Designing a minibinder against an actinomycete dehydratase

Our target is a 3-hydroxylacyl-ACP dehydratase from Actinomycetes, possibly a single domain of it. The site combines an exposed strand with neighbouring helices and loops. Every structure and binding outcome here is computed, and none is measured.

Target sequence: MSQTVPDPGHLLPYGYPALHVDRVTGYEAGRLTAVKAVSSHELDAMAGGSSRPAHLPASLLIESFLQACGILLKHEAQGDQETLVVFAAAREMTVQDLPCAGELVVHTVECLDRDGDVAEFTGSSATSDGRPLMSVTRVTALQKPAESLGQ

Starting minibinder: MDPFKTKKIDMDIIYDDENGDIKASVTVNDDEVSVTVKKNGGIYYIFFYDGGEPYWAPVHYFSADDDDD

The two are predicted to dock like this:
């Protein structure tokens, strides 16, 4: 396929940033569980000029998982203003399946380490009835001043 | 329906603060893939295509005090 990838606005029918975590359902130090319901409405919204997706795309599943990691980090950072969380690496991120409309995605994320600006996470996502969707051995995130990324 | 083909994804994203540039490398099932990096609305996105499906891997931004994503 020789076509270049279109601008994000053409590939992202719903605009960013958008929240893709509905609710935190569990928290303890270094661990968080969160959920995302996959609705027919959001899949319909993705059907701009084309057929409605049968599943939540892998990119949104991954984004939802990463938002859960960011929520854990943001919650534990407490009072640290004017920083952003950006993702710098993923290792052994495996996408096994995608969720359909009507399913509830459960993310389980754990912060393995924090050292200065750097945080590392592991975790997985499954449907509420236990069907595996994705997992990752390690995600690396960085904390950056908001001004350094706003330009 | 045919089973979903599992994909293993590894990513490295390097932020060059001096120039405001982002470089990314991605492998899917141990094969390097072409990556495009674009900025839209103050957010950087990496995009890659594994020969079968397009993937988008947004670079997330969270403020320590900001809940308004």
């Amino acid at each position: 396929m020789s076509q270049t990838v279109p601008d994000p606005g053409h590939l992202l029918p719903y605009g960013y940033p958008a929240l893709h975590v509905d609710r935190v359902t569990g928290y303890e130090a270094g661990r968080l569980t969160a959920v995302k319901a996959v609705s027919s409405h959001e899949l319909d919204a993705m059907a701009g000029g084309s057929s409605r997706p049968a599943h939540l795309p892998a990119s949104l599943l991954i984004e939802s998982f990463l938002q859960a990691c960011g929520i854990l980090l943001k919650h534990e950072a407490q009072g640290d203003q004017e920083t952003l969380v950006v993702f710098a690496a993923a290792r052994e991120m495996t996408v096994q399946d995608l969720p359909c409309a009507g399913e509830l995605v459960v993310h389980t994320v754990e912060c393995l380490d924090r050292d200065g600006d750097v945080a590392e996470f592991t975790g997985s996502s499954a449907t509420s009835d236990g069907r595996p969707l994705m997992s990752v051995t390690r995600v690396t995130a960085l904390q950056k001043p908001a001004e350094s990324l706003g330009q | 329906m045919d089973p979903f083909k599992t994909k293993k994804i590894d990513m490295d994203i390097i932020y060059d603060d001096e120039n405001g540039d982002i470089k990314a490398s991605v492998t899917v099932n141990d094969d390097e893939v072409s990556v495009t990096v674009k900025k839209n609305g103050g957010i950087y996105y990496i995009f890659f295509y594994d020969g079968g499906e397009p993937y988008w891997a947004p670079v997330h931004y969270f403020s320590a005090d900001d809940d308004d994503d």

At the outset, binder strand 1 pairs with the target backbone between F87 and V95, while strand 5 lies against target A58, S59, E63 and L84 to F87. We compare each step with the reference, the best design so far.

1. Y55F+A57L ranks higher and becomes the reference. Binder position 55, on strand 5, drops its hydroxyl and moves from target A58 to S59 and I62. L57 reaches target L66, where alanine had no lasting contact. Covering these greasy side chains plausibly outweighs binder W56 losing its packing against target S59.

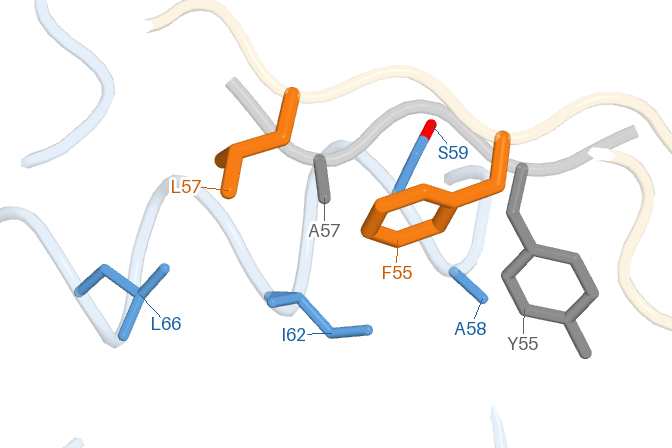
Y55F+A57L beside target A58, S59, I62 and L66, with old side chains gray, new ones orange and target residues blue. The close-ups each come from a single predicted structure, whose polar contacts are dashed; only those that persist from model to model count as bonds in the text.

2. I13V+F62A leaves the ranking about level, so the reference stays. On strand 1, valine keeps isoleucine's backbone hydrogen bond and packing with target A88. Loop position 62 has no stable contact before or after. The pose shifts, and binder Y15 leaves target K144.

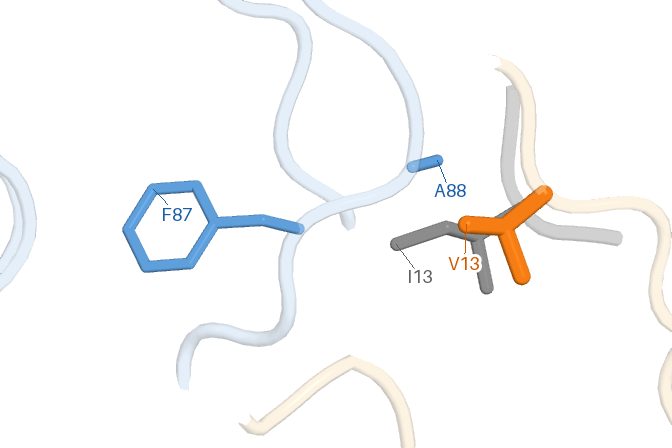
I13V with target F87 and A88.

3. P58T+H60A gives a predicted gain and is kept. On strand 5, proline only rested against target E63, whereas threonine hydrogen-bonds to it through side chain and backbone, which proline cannot do. The small A60 sits against target V86 instead of L149, which binder Y15 and Y44 now reach. Either mutation could be responsible.

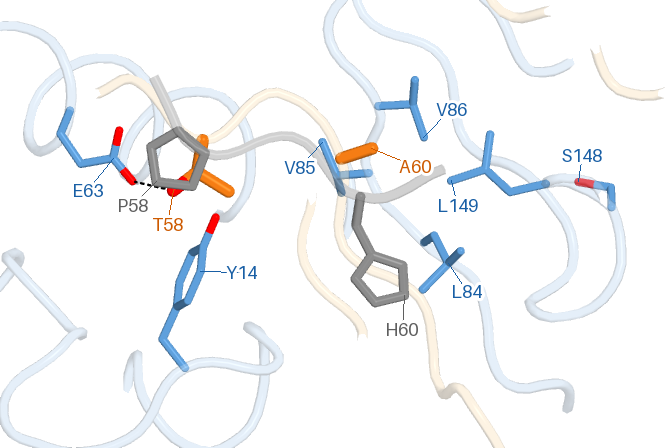
P58T+H60A among target Y14, E63, L84, V85, V86, S148 and L149.

4. K8Q+V59M brings a large predicted loss and is dropped. On strand 1, lysine lay against target E92, an opposite charge; glutamine only grazes target M93 and T94. M59 loses the backbone bond to target F87, perhaps because methionine favors a strand less than valine does.

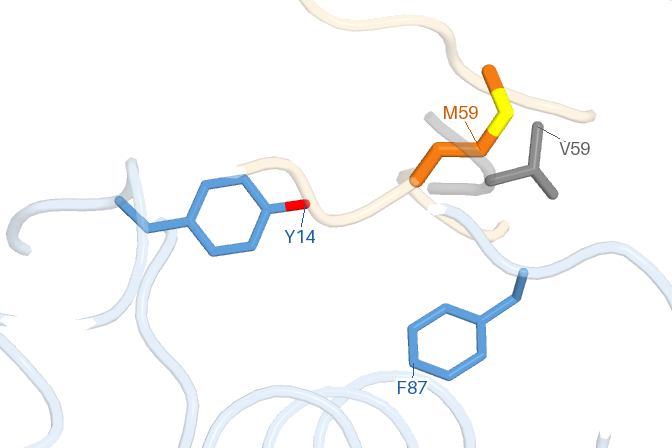
V59M near target Y14 and F87.

5. K8Y+D10F ranks far lower and is discarded. In the reference, binder K8 touches target E92 and binder D10 hydrogen-bonds to its backbone. Aromatic rings may suit this polar patch poorly, but the variant has no reliable pose to inspect.

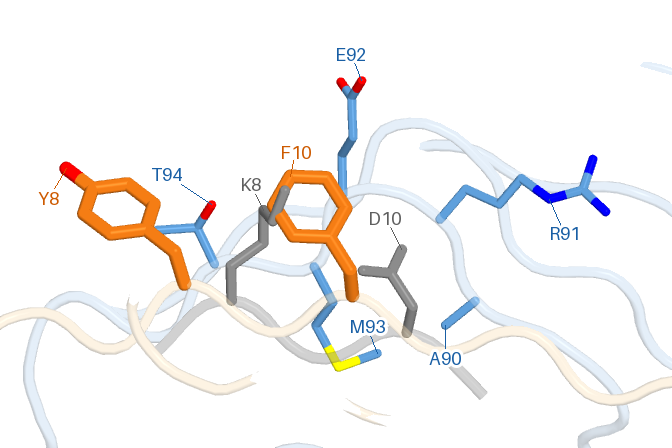
K8Y+D10F with target A90, R91, E92, M93 and T94.

6. T6I+D17Y is predicted to be harmless but no help, and is not kept. Loop position 6 touches target Q96 either way. Y17 replaces a salt bridge to target K144 with packing, suggesting that this charge pair is dispensable.

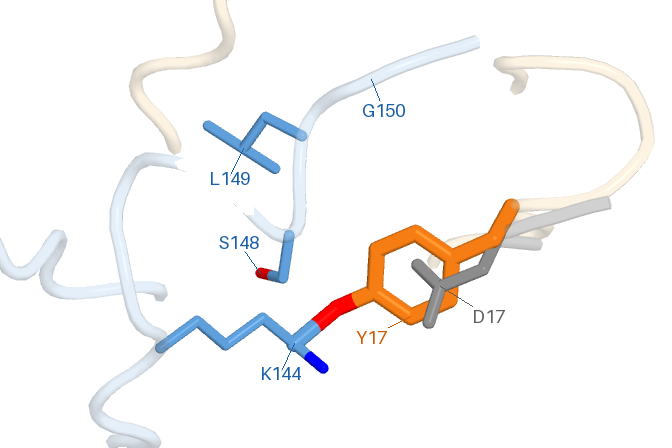
D17Y near target K144, S148, L149 and G150.

7. Y15I+F55V is expected to reduce affinity, and the reference stands. I15 still touches target V86 and L149 but loses tyrosine's packing and hydrogen bond with F87. V55 retains target S59 but not A58 or I62. Both smaller side chains probably lack the reach of the rings.

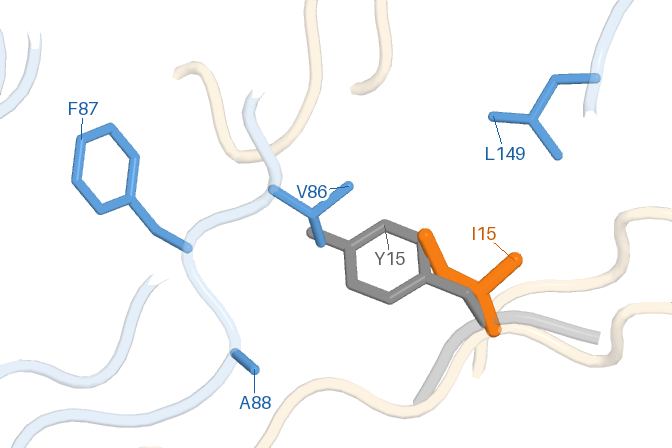
Y15I with target V86, F87, A88 and L149.

8. F4Y+V59I outperforms the reference in silico and replaces it. Loop residue Y4 covers target V95 to L98 as phenylalanine did, and I59 keeps the backbone bond to target F87. These unchanged contacts do not explain the gain.

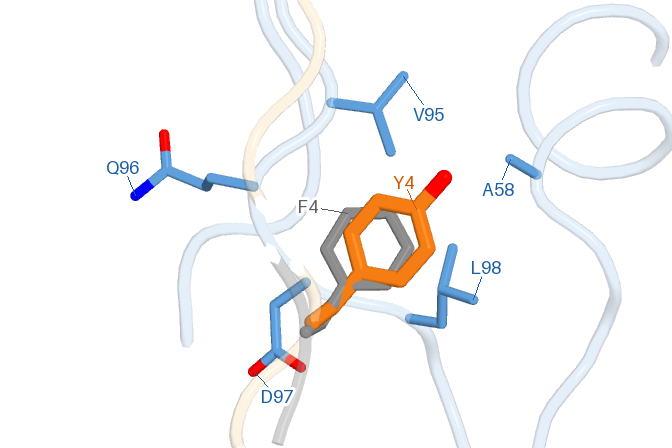
F4Y beside target A58, V95, Q96, D97 and L98.

9. I59V+A60M ranks about the same and is set aside. M60 extends beyond target V86 to L84 and L149, but the pose shifts and V59 loses the backbone bond to target F87. The added packing may simply offset the poorer strand pairing.

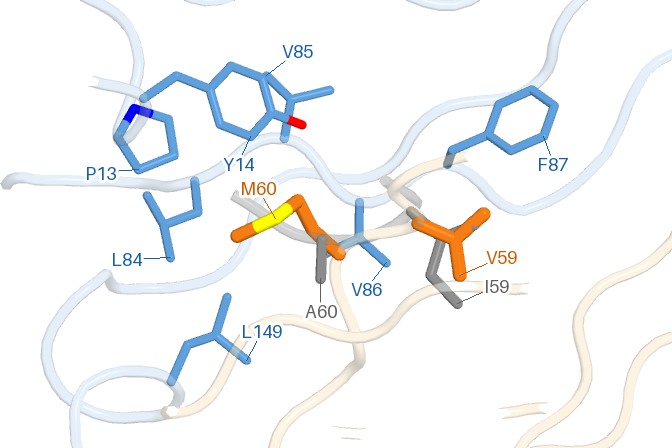
I59V+A60M among target P13, Y14, L84, V85, V86, F87 and L149.

10. I13V+Y61E is expected to enhance affinity and is carried forward. On strand 5, position 61 gives up target P13, Q67 and F87, and its backbone bond to V85, to touch G15. Binder V13 keeps target A88 and joins binder M11 and I59 in packing against target F87. Removing the tyrosine may let them close around that ring, though neither mutation is tested alone.

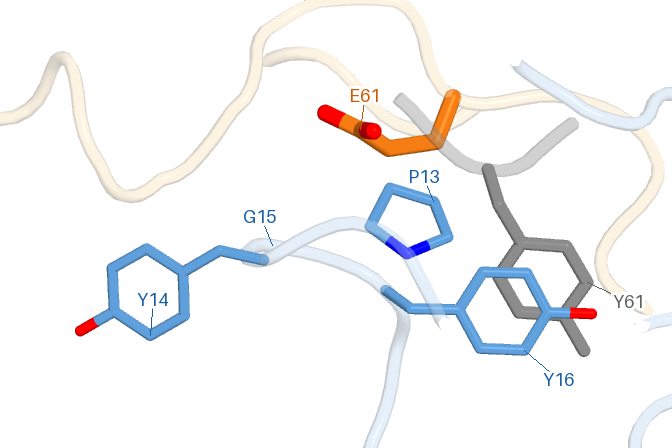
Y61E near target P13, Y14, G15 and Y16, with the old binder laid onto the new pose.

11. K8T+G42K underperforms badly in silico and is dropped. Binder K8 was only brushing target E92 to T94, and loop residue G42 had no persistent contact. The variant yields no trustworthy pose, and those sparse contacts do not tell us why.

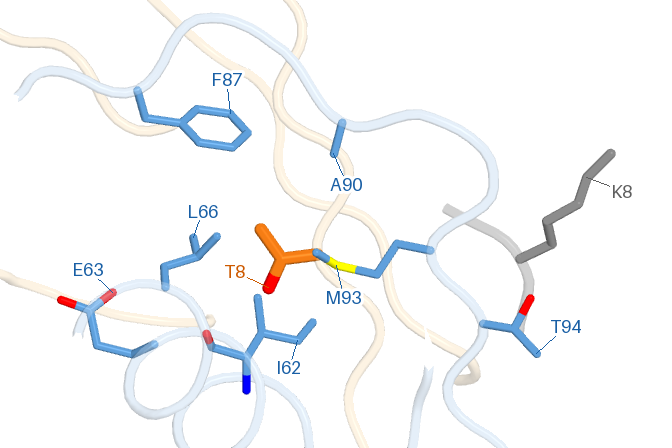
K8T, superposed on the earlier design's pose, with target I62, E63, L66, F87, A90, M93 and T94.

12. I43F+W56H is predicted to be very harmful, so we keep the reference. On strand 4, position 43 moves from target P17 to P13 and Y14, while H56 preserves the backbone bond to target S59. Binder M11 and V13 both lose target F87, so the bulkier F43 may be disturbing the fit nearby.

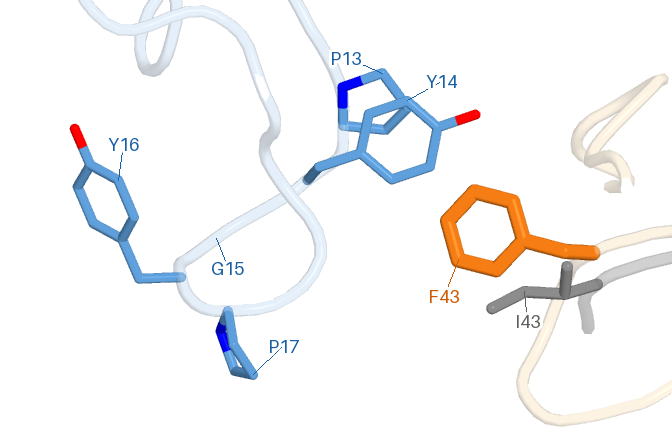
I43F against target P13, Y14, G15, Y16 and P17.

13. D50Y+F62A makes little predicted difference and is not adopted. Loop position 50 stays out of contact. Binder F62 now lies against target L84, L149 and G150, whereas alanine hardly reaches L84, so that ring's packing seems expendable.

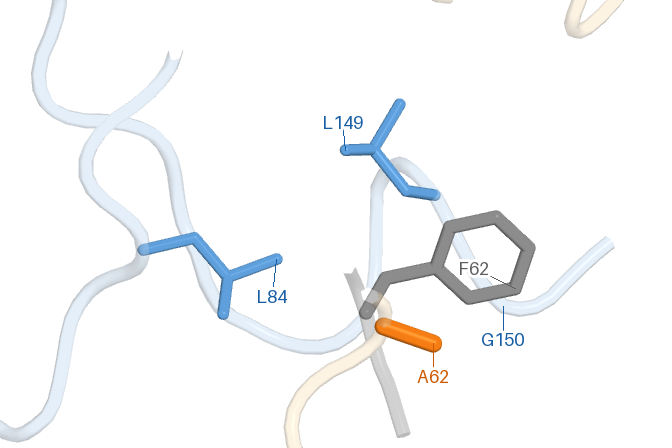
F62A with target L84, L149 and G150.

14. G42K+I46A ranks far below the reference and is discarded, with no dependable pose. Neither G42 nor strand 4's I46 was steadily touching the target. The binder's own fold may suffer, since glycine permits tight turns and isoleucine supports strands.

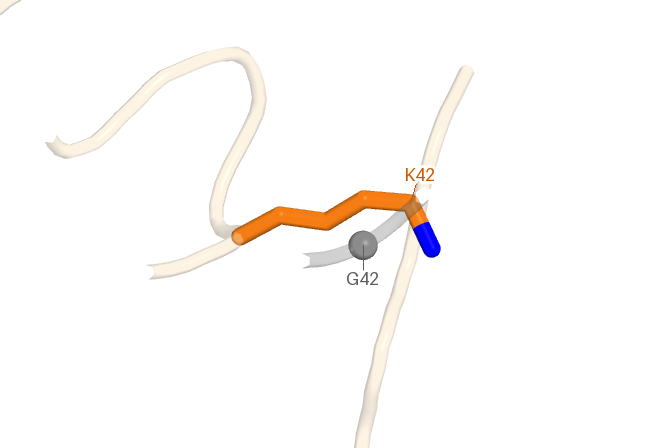
G42K, superposed on the earlier design's pose, with no target residue close enough to draw.

15. E53R+E61K produces a predicted loss and is not kept. Loop position 53 loses a faint contact with target P57 and A58, and position 61 moves from target G15 to Y16. Both mutations turn a negative charge positive, which may be unfavorable, but no salt bridge is lost.

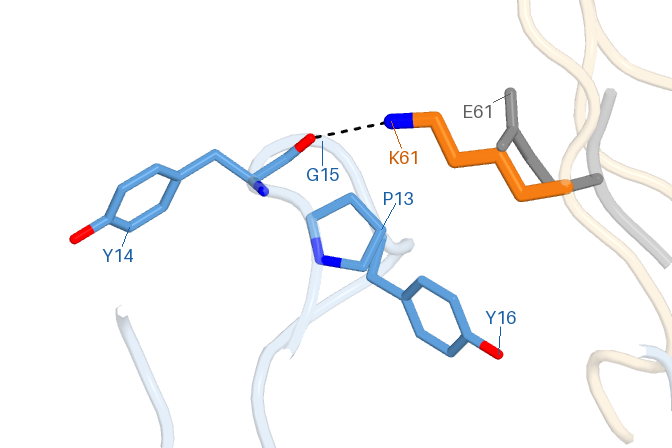
E61K beside target P13, Y14, G15 and Y16.

16. With K7I+E61V, the design ranks much lower, leaving the reference in place. I7 keeps the backbone bond to target V95 and adds packing there. V61 leaves target G15 and only skims P17, L84 and V85. The pose shifts, separating binder Y4, M11 and V13 from target V95, M93 and F87 respectively, which probably costs more than I7 adds.

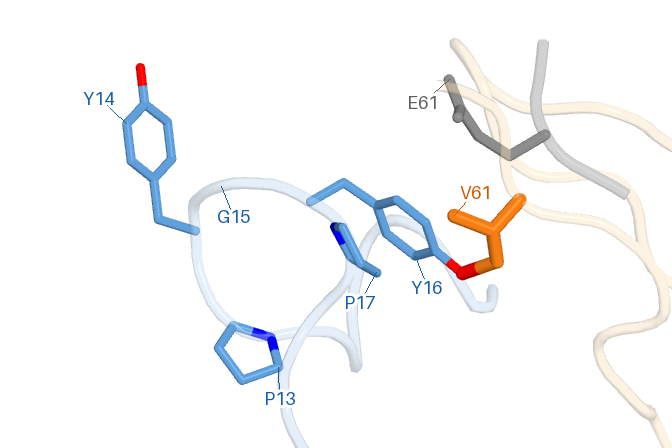
E61V near target P13, Y14, G15, Y16 and P17.

17. E53R+F62Q is expected to reduce affinity sharply and is dropped. R53 again has no stable contact. Q62 gives up target L84 and G150 but hydrogen-bonds to the backbone of L149, while binder Y4 loses target V95 to D97. Since alanine was tolerated at 62, losing the ring is unlikely to be the whole explanation.

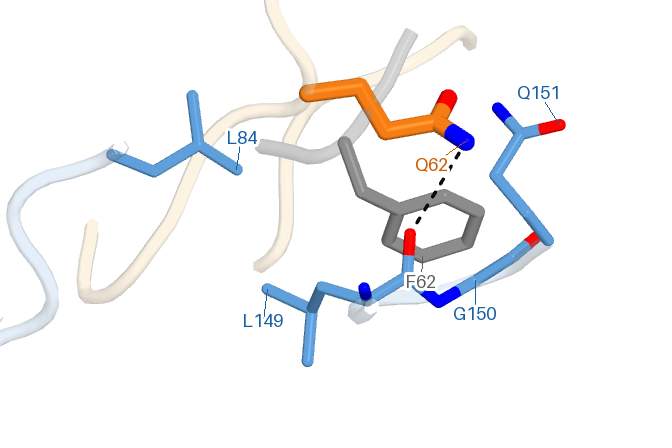
F62Q with target L84, L149, G150 and Q151.

18. K5L+I9V underperforms in silico and is set aside. Loop position 5 scarcely meets target V95 either way. V9 keeps the backbone bond to target M93 and adds packing against it, so the contacts leave this loss unexplained.

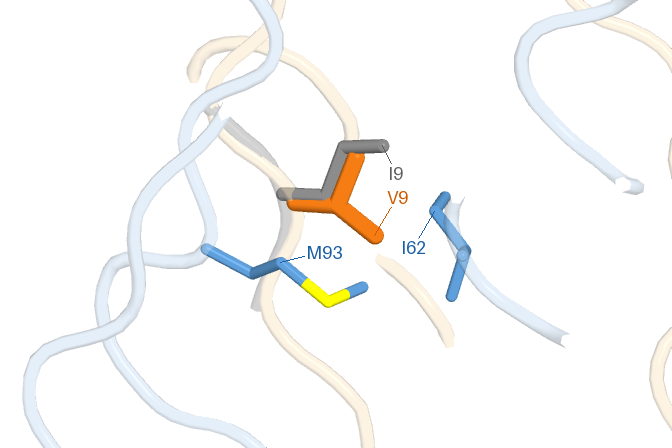
I9V with target I62 and M93.

The best design is the one from step 10. It carries F4Y+I13V+Y55F+A57L+P58T+V59I+H60A+Y61E, ranks far higher than the start and has a confidently predicted interface.

Its sequence: MDPYKTKKIDMDVIYDDENGDIKASVTVNDDEVSVTVKKNGGIYYIFFYDGGEPFWLTIAEFSADDDDD

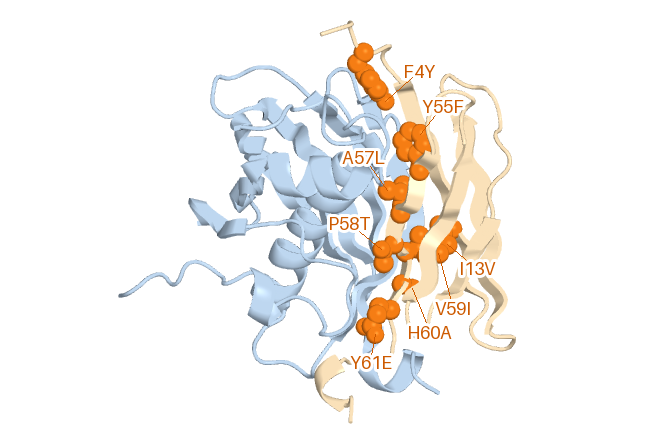
The whole final complex, with the target pale blue, the binder pale orange and side chains that differ from the start as orange spheres.

So what does this target want? The predictions favor backbone pairing along its exposed strand, from binder positions 7, 9, 11, 13 and 59, with hydrophobic M11, V13 and I59 gathered around target F87. They favor aromatic rings at binder positions 4, 15 and 55, leucine at 57 near target I62, and threonine at 58 to hydrogen-bond with target E63. At 60 a small alanine suffices, and at 61 glutamate appears in the best-ranked combination. Binder positions 17 and 62 allow some variation.

The predictions argue against replacing binder K8 or G42, placing arginine at 53, enlarging I43, or shrinking the rings at 15 and 55. Each of these was tried alongside another mutation, so the individual blame remains uncertain. Above all, they discourage adding a local contact at the expense of the strand pairing or the packing around target F87.